Client: The target is methoxymalonate biosynthesis protein from Actinomycetes, possibly just one domain of it: MADDRIRNELRTFVRDRTGIETADGKDLFGQGLISSMFAMELVVYVEETFEVEIVGRDLALDNFRSIDAMATLVGRLRGDDAA

The starting nanobody is: QVQLVESGGGLAKPGGSLRLSCVATGTIFLIRPAGWYRQAPGKDRELVAEITRGRITKYADSVKGRFTISRDDAKNAVYLQMSDLKSEDTAVYYCNIIVLTLDGGRFYRNSYWGQGTRVTVSS

Predicted complex (target, then binder):
């Protein structure tokens, strides 16, 4: 399904950069898992990989706190209106 | 602070080649679009080429097949290889990057432009 593909891409990217498999709901910025530099990389990665434009209120750190949050954001920006 | 240093412009004959370079100083991530624009005398600035961090490229129709954009993220550099130059390519060429910053739980996009490098193509 499209949501499964989004999550798989995100899991792969996070694992490749951190070396750790993380649960989809885990806060990536809690307990020092992710630097602010990596957070900026996540924004770029999500835009390029899923071909979405993230602007305005969507440029909030909370949308990138977990794989769940990013998948929800991508689904909203891409799937309902574009499909 | 981000500073962009453009180079590689100059005089060329029709059919010739030039390679433009844009090197950003400072600790930055190049955000899409990172690219080249140009402005001819009396005209608006127009997109020439852009390249994403994932290396997806987009070209103005007037330069497709003749110009190639590339990037080297380790050097914070963006390049424009110009081949088969024509008189209508005469312009000042500008490098543009967008830098993402994080402050107060929000991301901000900031656009930076170089001072330009002049390309003149004449017989």
């Amino acid at each position: 399904m499209a949501d499964d593909r989004i999550r798989n891409e995100l899991r792969t990217f996070v694992r490749d950069r951190t070396g750790i498999e993380t649960a989809d709901g885990k806060d990536l910025f809690g307990q020092g898992l992710i630097s602010s530099m990596f957070a900026m990389e996540l924004v770029v990665y999500v835009e390029e990989t899923f071909e979405v434009e993230i602007v305005g209120r969507d440029l909030a750190l909370d949308n990138f706190r977990s794989i769940d949050a990013m998948a929800t954001l991508v689904g909203r920006l891409r799937g309902d209106d574009a499909a | 602070q981000v500073q962009l240093v453009e180079s590689g412009g100059g005089l060329a004959k029709p059919g010739g080649s030039l390679r433009l370079s844009c090197v950003a100083t400072g600790t930055i991530f190049l955000i899409r679009p990172a690219g080249w624009y140009r402005q001819a005398p009396g005209k608006d600035r127009e997109l020439v080429a852009e390249i994403t961090r994932g290396r997806i490229t987009k070209y103005a129709d007037s330069v497709k097949g003749r110009f190639t954009i590339s990037r080297d993220d380790a050097k914070n550099a963006v390049y424009l290889q110009m081949s088969d130059l024509k008189s209508e390519d005469t312009a000042v060429y500008y490098c543009n990057i967008i830098v993402l910053t994080l402050d107060g739980g929000r991301f901000y996009r900031n656009s930076y432009w170089g001072q330009g490098t002049r390309v003149t193509v004449s017989s």

Consultant: All the structures and binding effects we discuss come from computer prediction rather than laboratory measurement.

Client: Numbering each chain sequentially, could the first trial, F29L/L102Y, boost the binder's affinity?

Consultant: No, it is predicted to reduce binding. The binder's Phe29, in CDR1, only grazes the target's Met37, while Leu102, in CDR3, rests against the target's Ser36 and Leu61. The variant has no reliable binding pose. A bulkier, more polar tyrosine may fit poorly there, but either mutation could be responsible.

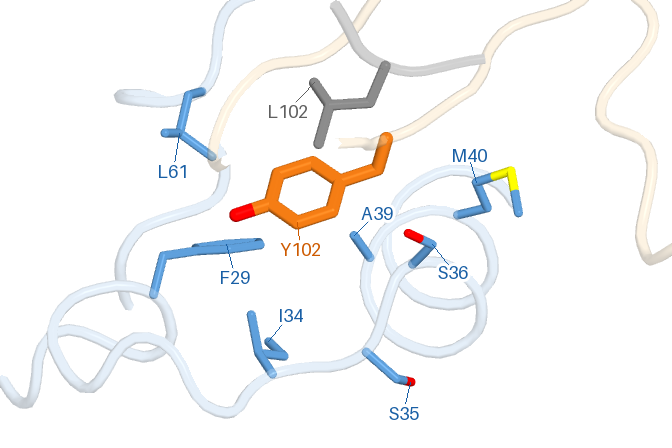
L102Y near the target's Ser36, Met40 and Leu61, with the old side chain gray, the new one orange and target residues blue. Here and below, any dashes link polar atoms that lie close in one sampled model; some don't hold up in repeat predictions, and the text doesn't count them.

Client: How does F29V affect the favourability of binding?

Consultant: The prediction is essentially unaffected. Valine brushes the target's Met37 as lightly as phenylalanine does, and the binder's Leu102 picks up the target's Met40. The ring at this peripheral position seems dispensable. The starting design remains the template, the running best on which each trial builds.

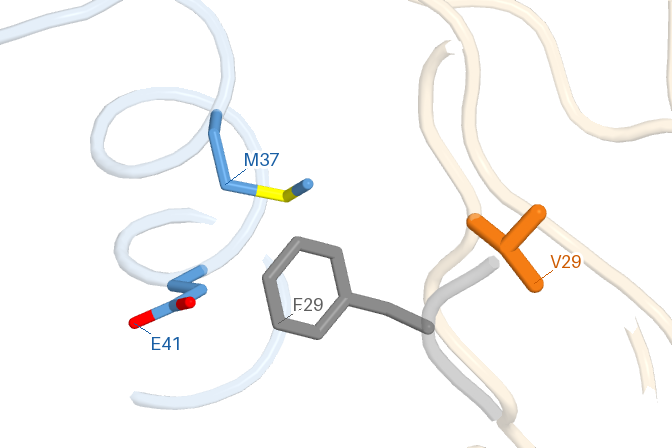
F29V beside the target's Met37 and Glu41.

Client: Can you help me understand what F107W does to recognition of the target?

Consultant: Predicted recognition suffers badly. Phe107, in CDR3, nestles among the target's Ala39, Met40, Val43, Leu59, Ala60, Leu61 and Phe64, and forms a backbone-to-backbone hydrogen bond with Leu59. With tryptophan, the model cannot place the binder confidently. Its larger double ring may be hard to accommodate in this hydrophobic pocket.

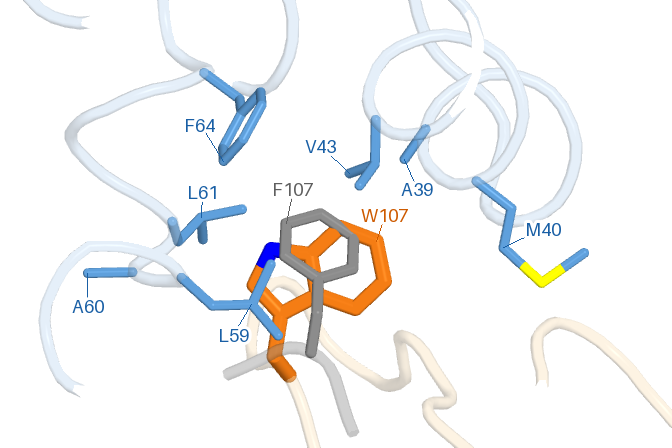
F107W among the target's Ala39, Met40, Val43, Leu59 and Phe64.

Client: Could F107T strengthen binding?

Consultant: No, it likely weakens binding greatly. Again, no dependable pose emerges. Threonine is small and carries a hydroxyl, so it would probably leave much of phenylalanine's pocket empty while bringing a polar group into greasy surroundings.

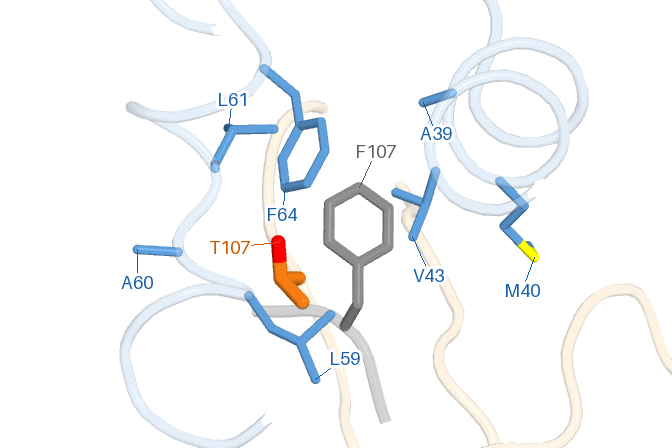
F107T with the target's Met40, Val43, Leu59 and Phe64.

Client: What happens to the favourability of binding with T27M/L100F?

Consultant: It goes down in the prediction. Thr27, in CDR1, has no consistent contact with the target, whereas Leu100, in CDR3, lies against the target's helical Met40 and Val43. The variant's placement is uncertain. A rigid ring at 100 could crowd that helix, though the methionine may also play a part.

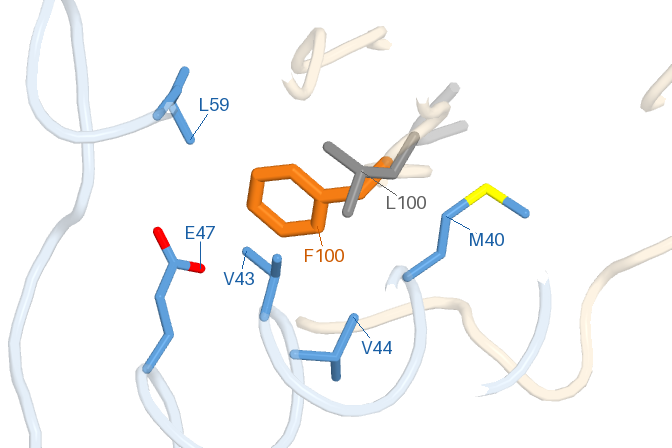
L100F near the target's Met40, Val43 and Val44.

Client: How well does the binder recognise the target with G54S/F107I?

Consultant: Modelled recognition looks essentially the same, so the template stays. In CDR2, Ser54 keeps glycine's backbone hydrogen bond to the target's Glu48 and adds another to that residue. Ile107 retains the backbone bond and packing with the target's Leu59 but loses the rest of the pocket. Perhaps the serine offsets that loss, or a hydrophobic isoleucine is simply adequate; this pair cannot tell us which.

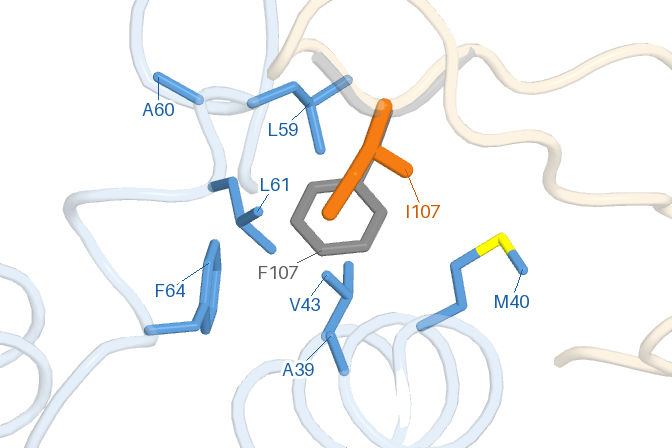
F107I with the target's Met40, Val43, Leu59 and Phe64.

Client: Could T27G/I56R raise affinity?

Consultant: Yes, it is predicted to, and this becomes the template. Neither position 27 nor position 56, in CDR2, touches the target consistently before or after, and the binder's Arg53 loses its backbone hydrogen bond to the target's Glu48. The contacts therefore don't explain the gain. Glycine might relax CDR1, or arginine might suit the acidic surface nearby, but neither is isolated.

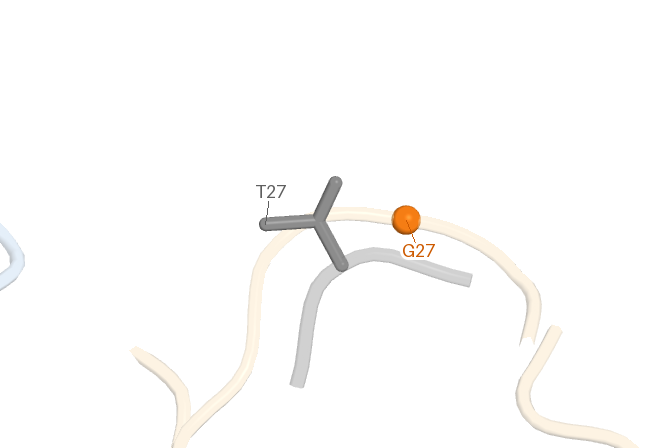
T27G, with the old binder laid onto the new pose and no target residue close enough to draw.

Client: How is the favourability of binding affected by R106L?

Consultant: Computed favourability drops. Arg106, in CDR3, hydrogen-bonds to the backbone of Gly56 in a target loop. Leucine gives that up and leans on the target's Ala60, while the binder's Leu102 loses touch with the target's Ser36. The small hydrophobic contact apparently fails to repay those losses.

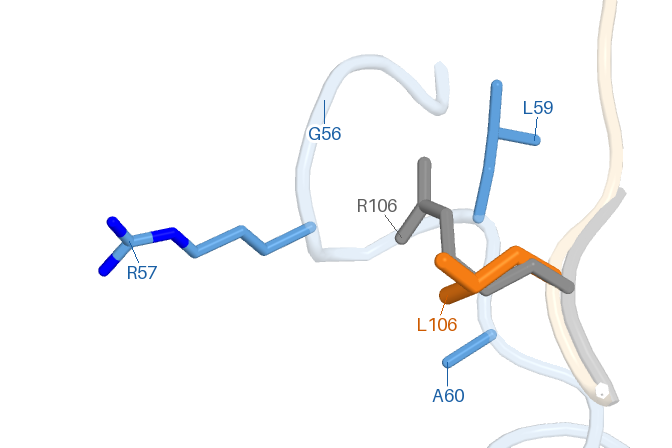
R106L beside the target's Gly56, Arg57, Leu59 and Ala60.

Client: What is the effect of G105D on recognition?

Consultant: Little changes in the prediction, and the template keeps glycine. This CDR3 position bonds backbone to backbone with the target's Leu61, and aspartate does the same. That bond needs no particular side chain, which probably explains the tolerance.

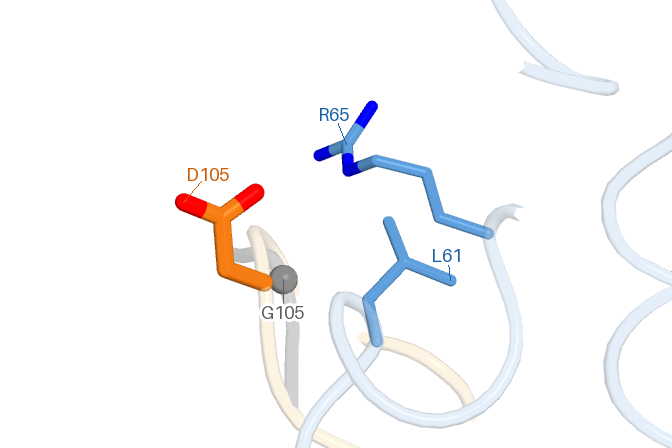
G105D near the target's Leu61 and Arg65.

Client: Might R32N tighten binding?

Consultant: Yes, the predicted gain is large, and Asn32 joins the template. In CDR1, Arg32 sits against the target's Val44 and forms a salt bridge with Glu47. Asparagine keeps the Val44 contact and hydrogen-bonds to the target's Glu48 instead. A short, neutral side chain may fit this helix face more comfortably, and the binder's Arg109 already pairs with Glu47. Opposite charges are not automatically the best match.

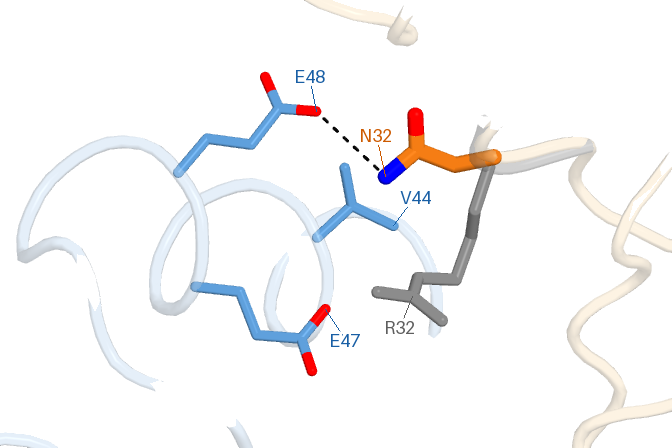
R32N facing the target's Val44, Glu47 and Glu48.

Client: Where does G105D/R106W take the favourability of binding?

Consultant: It is predicted to stay about level, so neither mutation is kept. Asp105 preserves the backbone bond with the target's Leu61. Trp106 gives up arginine's bond to the target's Gly56 but spreads across Arg57, Leu59 and Ala60. That broader packing may compensate where leucine's smaller contact does not.

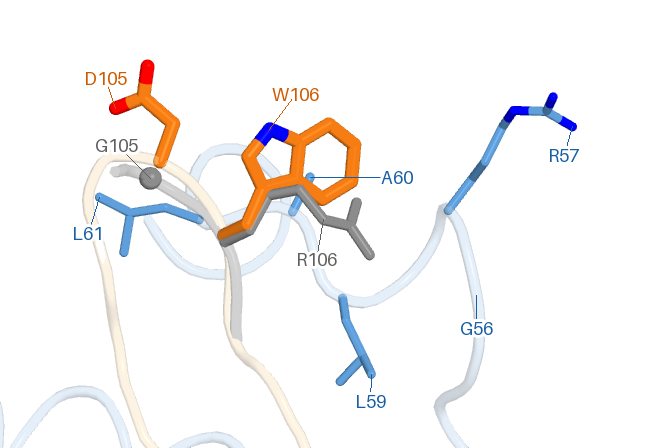
G105D/R106W along the target's Gly56, Arg57, Leu59, Ala60 and Leu61.

Client: Can you explain how R106K/R109L affects recognition?

Consultant: It suffers severely in the model. The template's Arg106 bonds to the target's Gly56, and Arg109, also in CDR3, both forms a salt bridge with the target's Glu47 and hydrogen-bonds to the backbone of Ile54. The variant yields no trustworthy pose. Leucine can supply neither of Arg109's polar interactions, making it the likelier cause, although the shorter lysine may contribute.

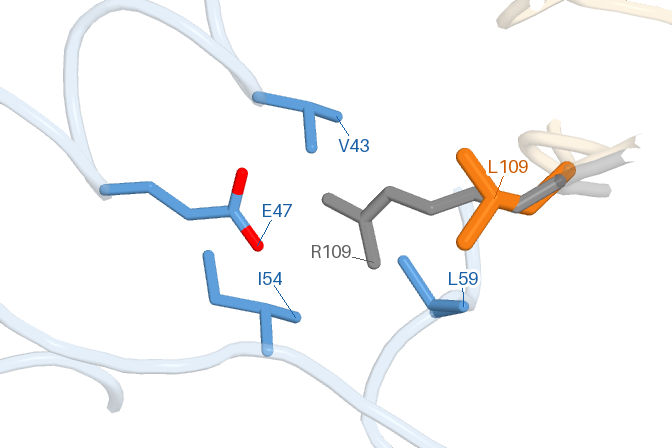
R109L near the target's Val43, Glu47, Ile54 and Leu59, with the variant laid onto the earlier design's pose.

Client: Could G105D alone boost binding now that the template has Asn32?

Consultant: No, binding likely stays level, and glycine remains. The backbone bond with the target's Leu61 persists, and the carboxylate finds no steady partner, even with the target's Arg65 nearby.

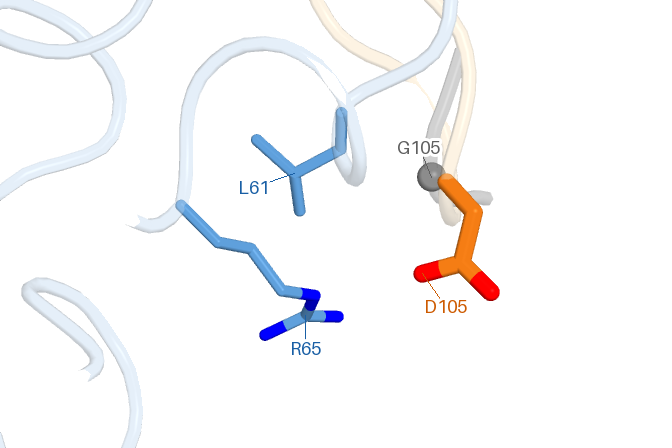
G105D beside the target's Leu61 and Arg65.

Client: How does the favourability of binding respond to G54A/F107W?

Consultant: It falls sharply in the prediction. Ala54 keeps the backbone bond to the target's Glu48. Trp107 retains phenylalanine's contacts, reaches the target's Phe29 and hydrogen-bonds to the backbone of Ala39. However, the binder's Leu102 comes away from the target's Ser36 and Leu61. Since tryptophan also fares badly alone, I suspect it fills the pocket at the expense of the surrounding loop's fit.

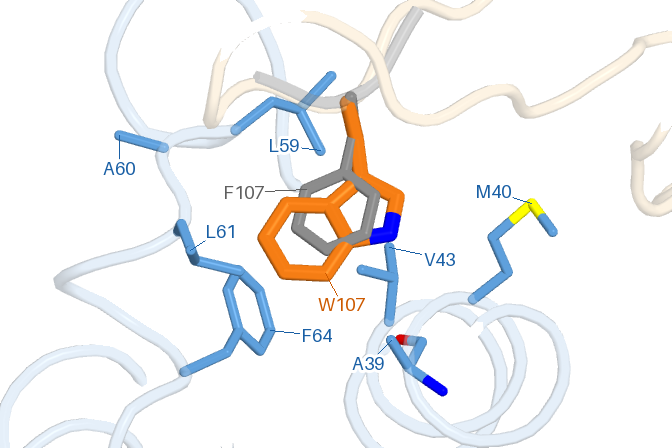
F107W among the target's Ala39, Met40, Val43, Leu61 and Phe64.

Client: What does R53Y mean for recognition?

Consultant: Predicted recognition improves, and Tyr53 enters the template. By now Arg53, in CDR2, forms a salt bridge with the target's Glu41 and touches Val44. Tyrosine hydrogen-bonds to Glu41 and lies against both residues, its ring plausibly covering the helix better while keeping a polar link. The binder's Asn32 loses its bond to the target's Glu48, so that bond seems inessential.

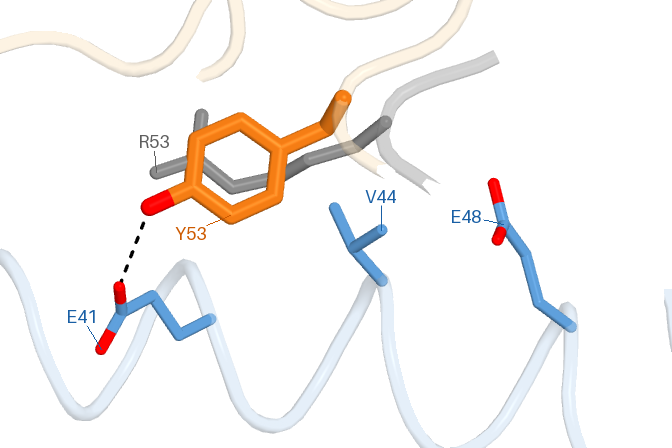
R53Y against the target's Glu41, Val44 and Glu48.

Client: Could L100Y/L102P improve affinity?

Consultant: No, a steep decline is predicted. Tyr100 leaves the target's Met40, keeps Val43, reaches Val44 and hydrogen-bonds to Glu47. Pro102 holds the target's Ser36 but swaps Leu61 for Met40. Elsewhere, the binder's Asn32 regains Glu48 and Arg109 gains a salt bridge with the target's Glu53, while Phe107 loses Ala60. The extra polar contacts apparently cannot make up for disturbed hydrophobic packing, though the blame cannot be divided between the mutations.

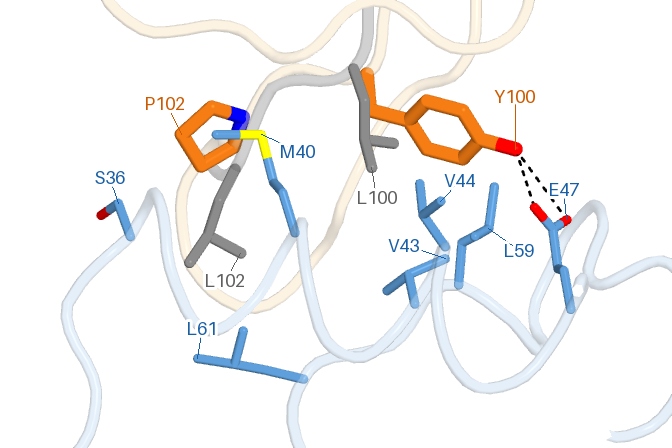
L100Y/L102P with the target's Ser36, Met40, Val43, Val44, Glu47 and Leu61.

Client: Which design comes out best overall?

Consultant: The one carrying T27G/R32N/R53Y/I56R, with a confidently modelled interface and far better predicted binding than the start: QVQLVESGGGLAKPGGSLRLSCVATGGIFLINPAGWYRQAPGKDRELVAEITYGRRTKYADSVKGRFTISRDDAKNAVYLQMSDLKSEDTAVYYCNIIVLTLDGGRFYRNSYWGQGTRVTVSS

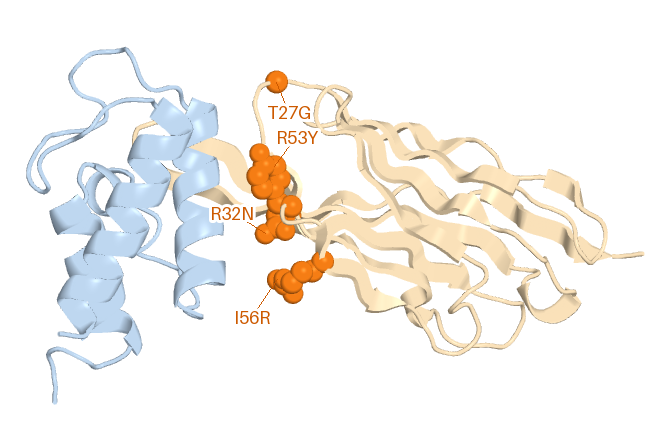
The whole final complex, with the target pale blue, the binder pale orange and side chains that differ from the start as orange spheres.

Client: What does this target want from a binder?

Consultant: The predictions favour a hydrophobic CDR3 core. Phe107 fills the pocket around the target's Met40, Val43, Leu59 and Phe64, supported by Leu100 on Met40 and Val43, and Leu102 on Ser36 and Leu61. The backbones of binder residues 105 and 107 bond to the target's Leu61 and Leu59. Arg109 secures the target's Glu47 and Ile54, while position 106 seems to need arginine's hydrogen bond or broad packing like tryptophan's.

Along the target's helix, they favour a compact, polar Asn32 against Val44 and an aromatic Tyr53 against Glu41 and Val44. In the final model, the binder's Leu30 also covers the target's Met37, Met40, Glu41 and Val44, and Arg56 forms a salt bridge with Glu48, though neither contribution is isolated.

Valine at binder position 29 and aspartate at 105 are tolerated without benefit. The predictions argue against tryptophan or threonine at 107 and leucine at 106. On the weaker evidence of paired mutations, they also discourage aromatic rings at 100, tyrosine or proline at 102, and leucine at 109.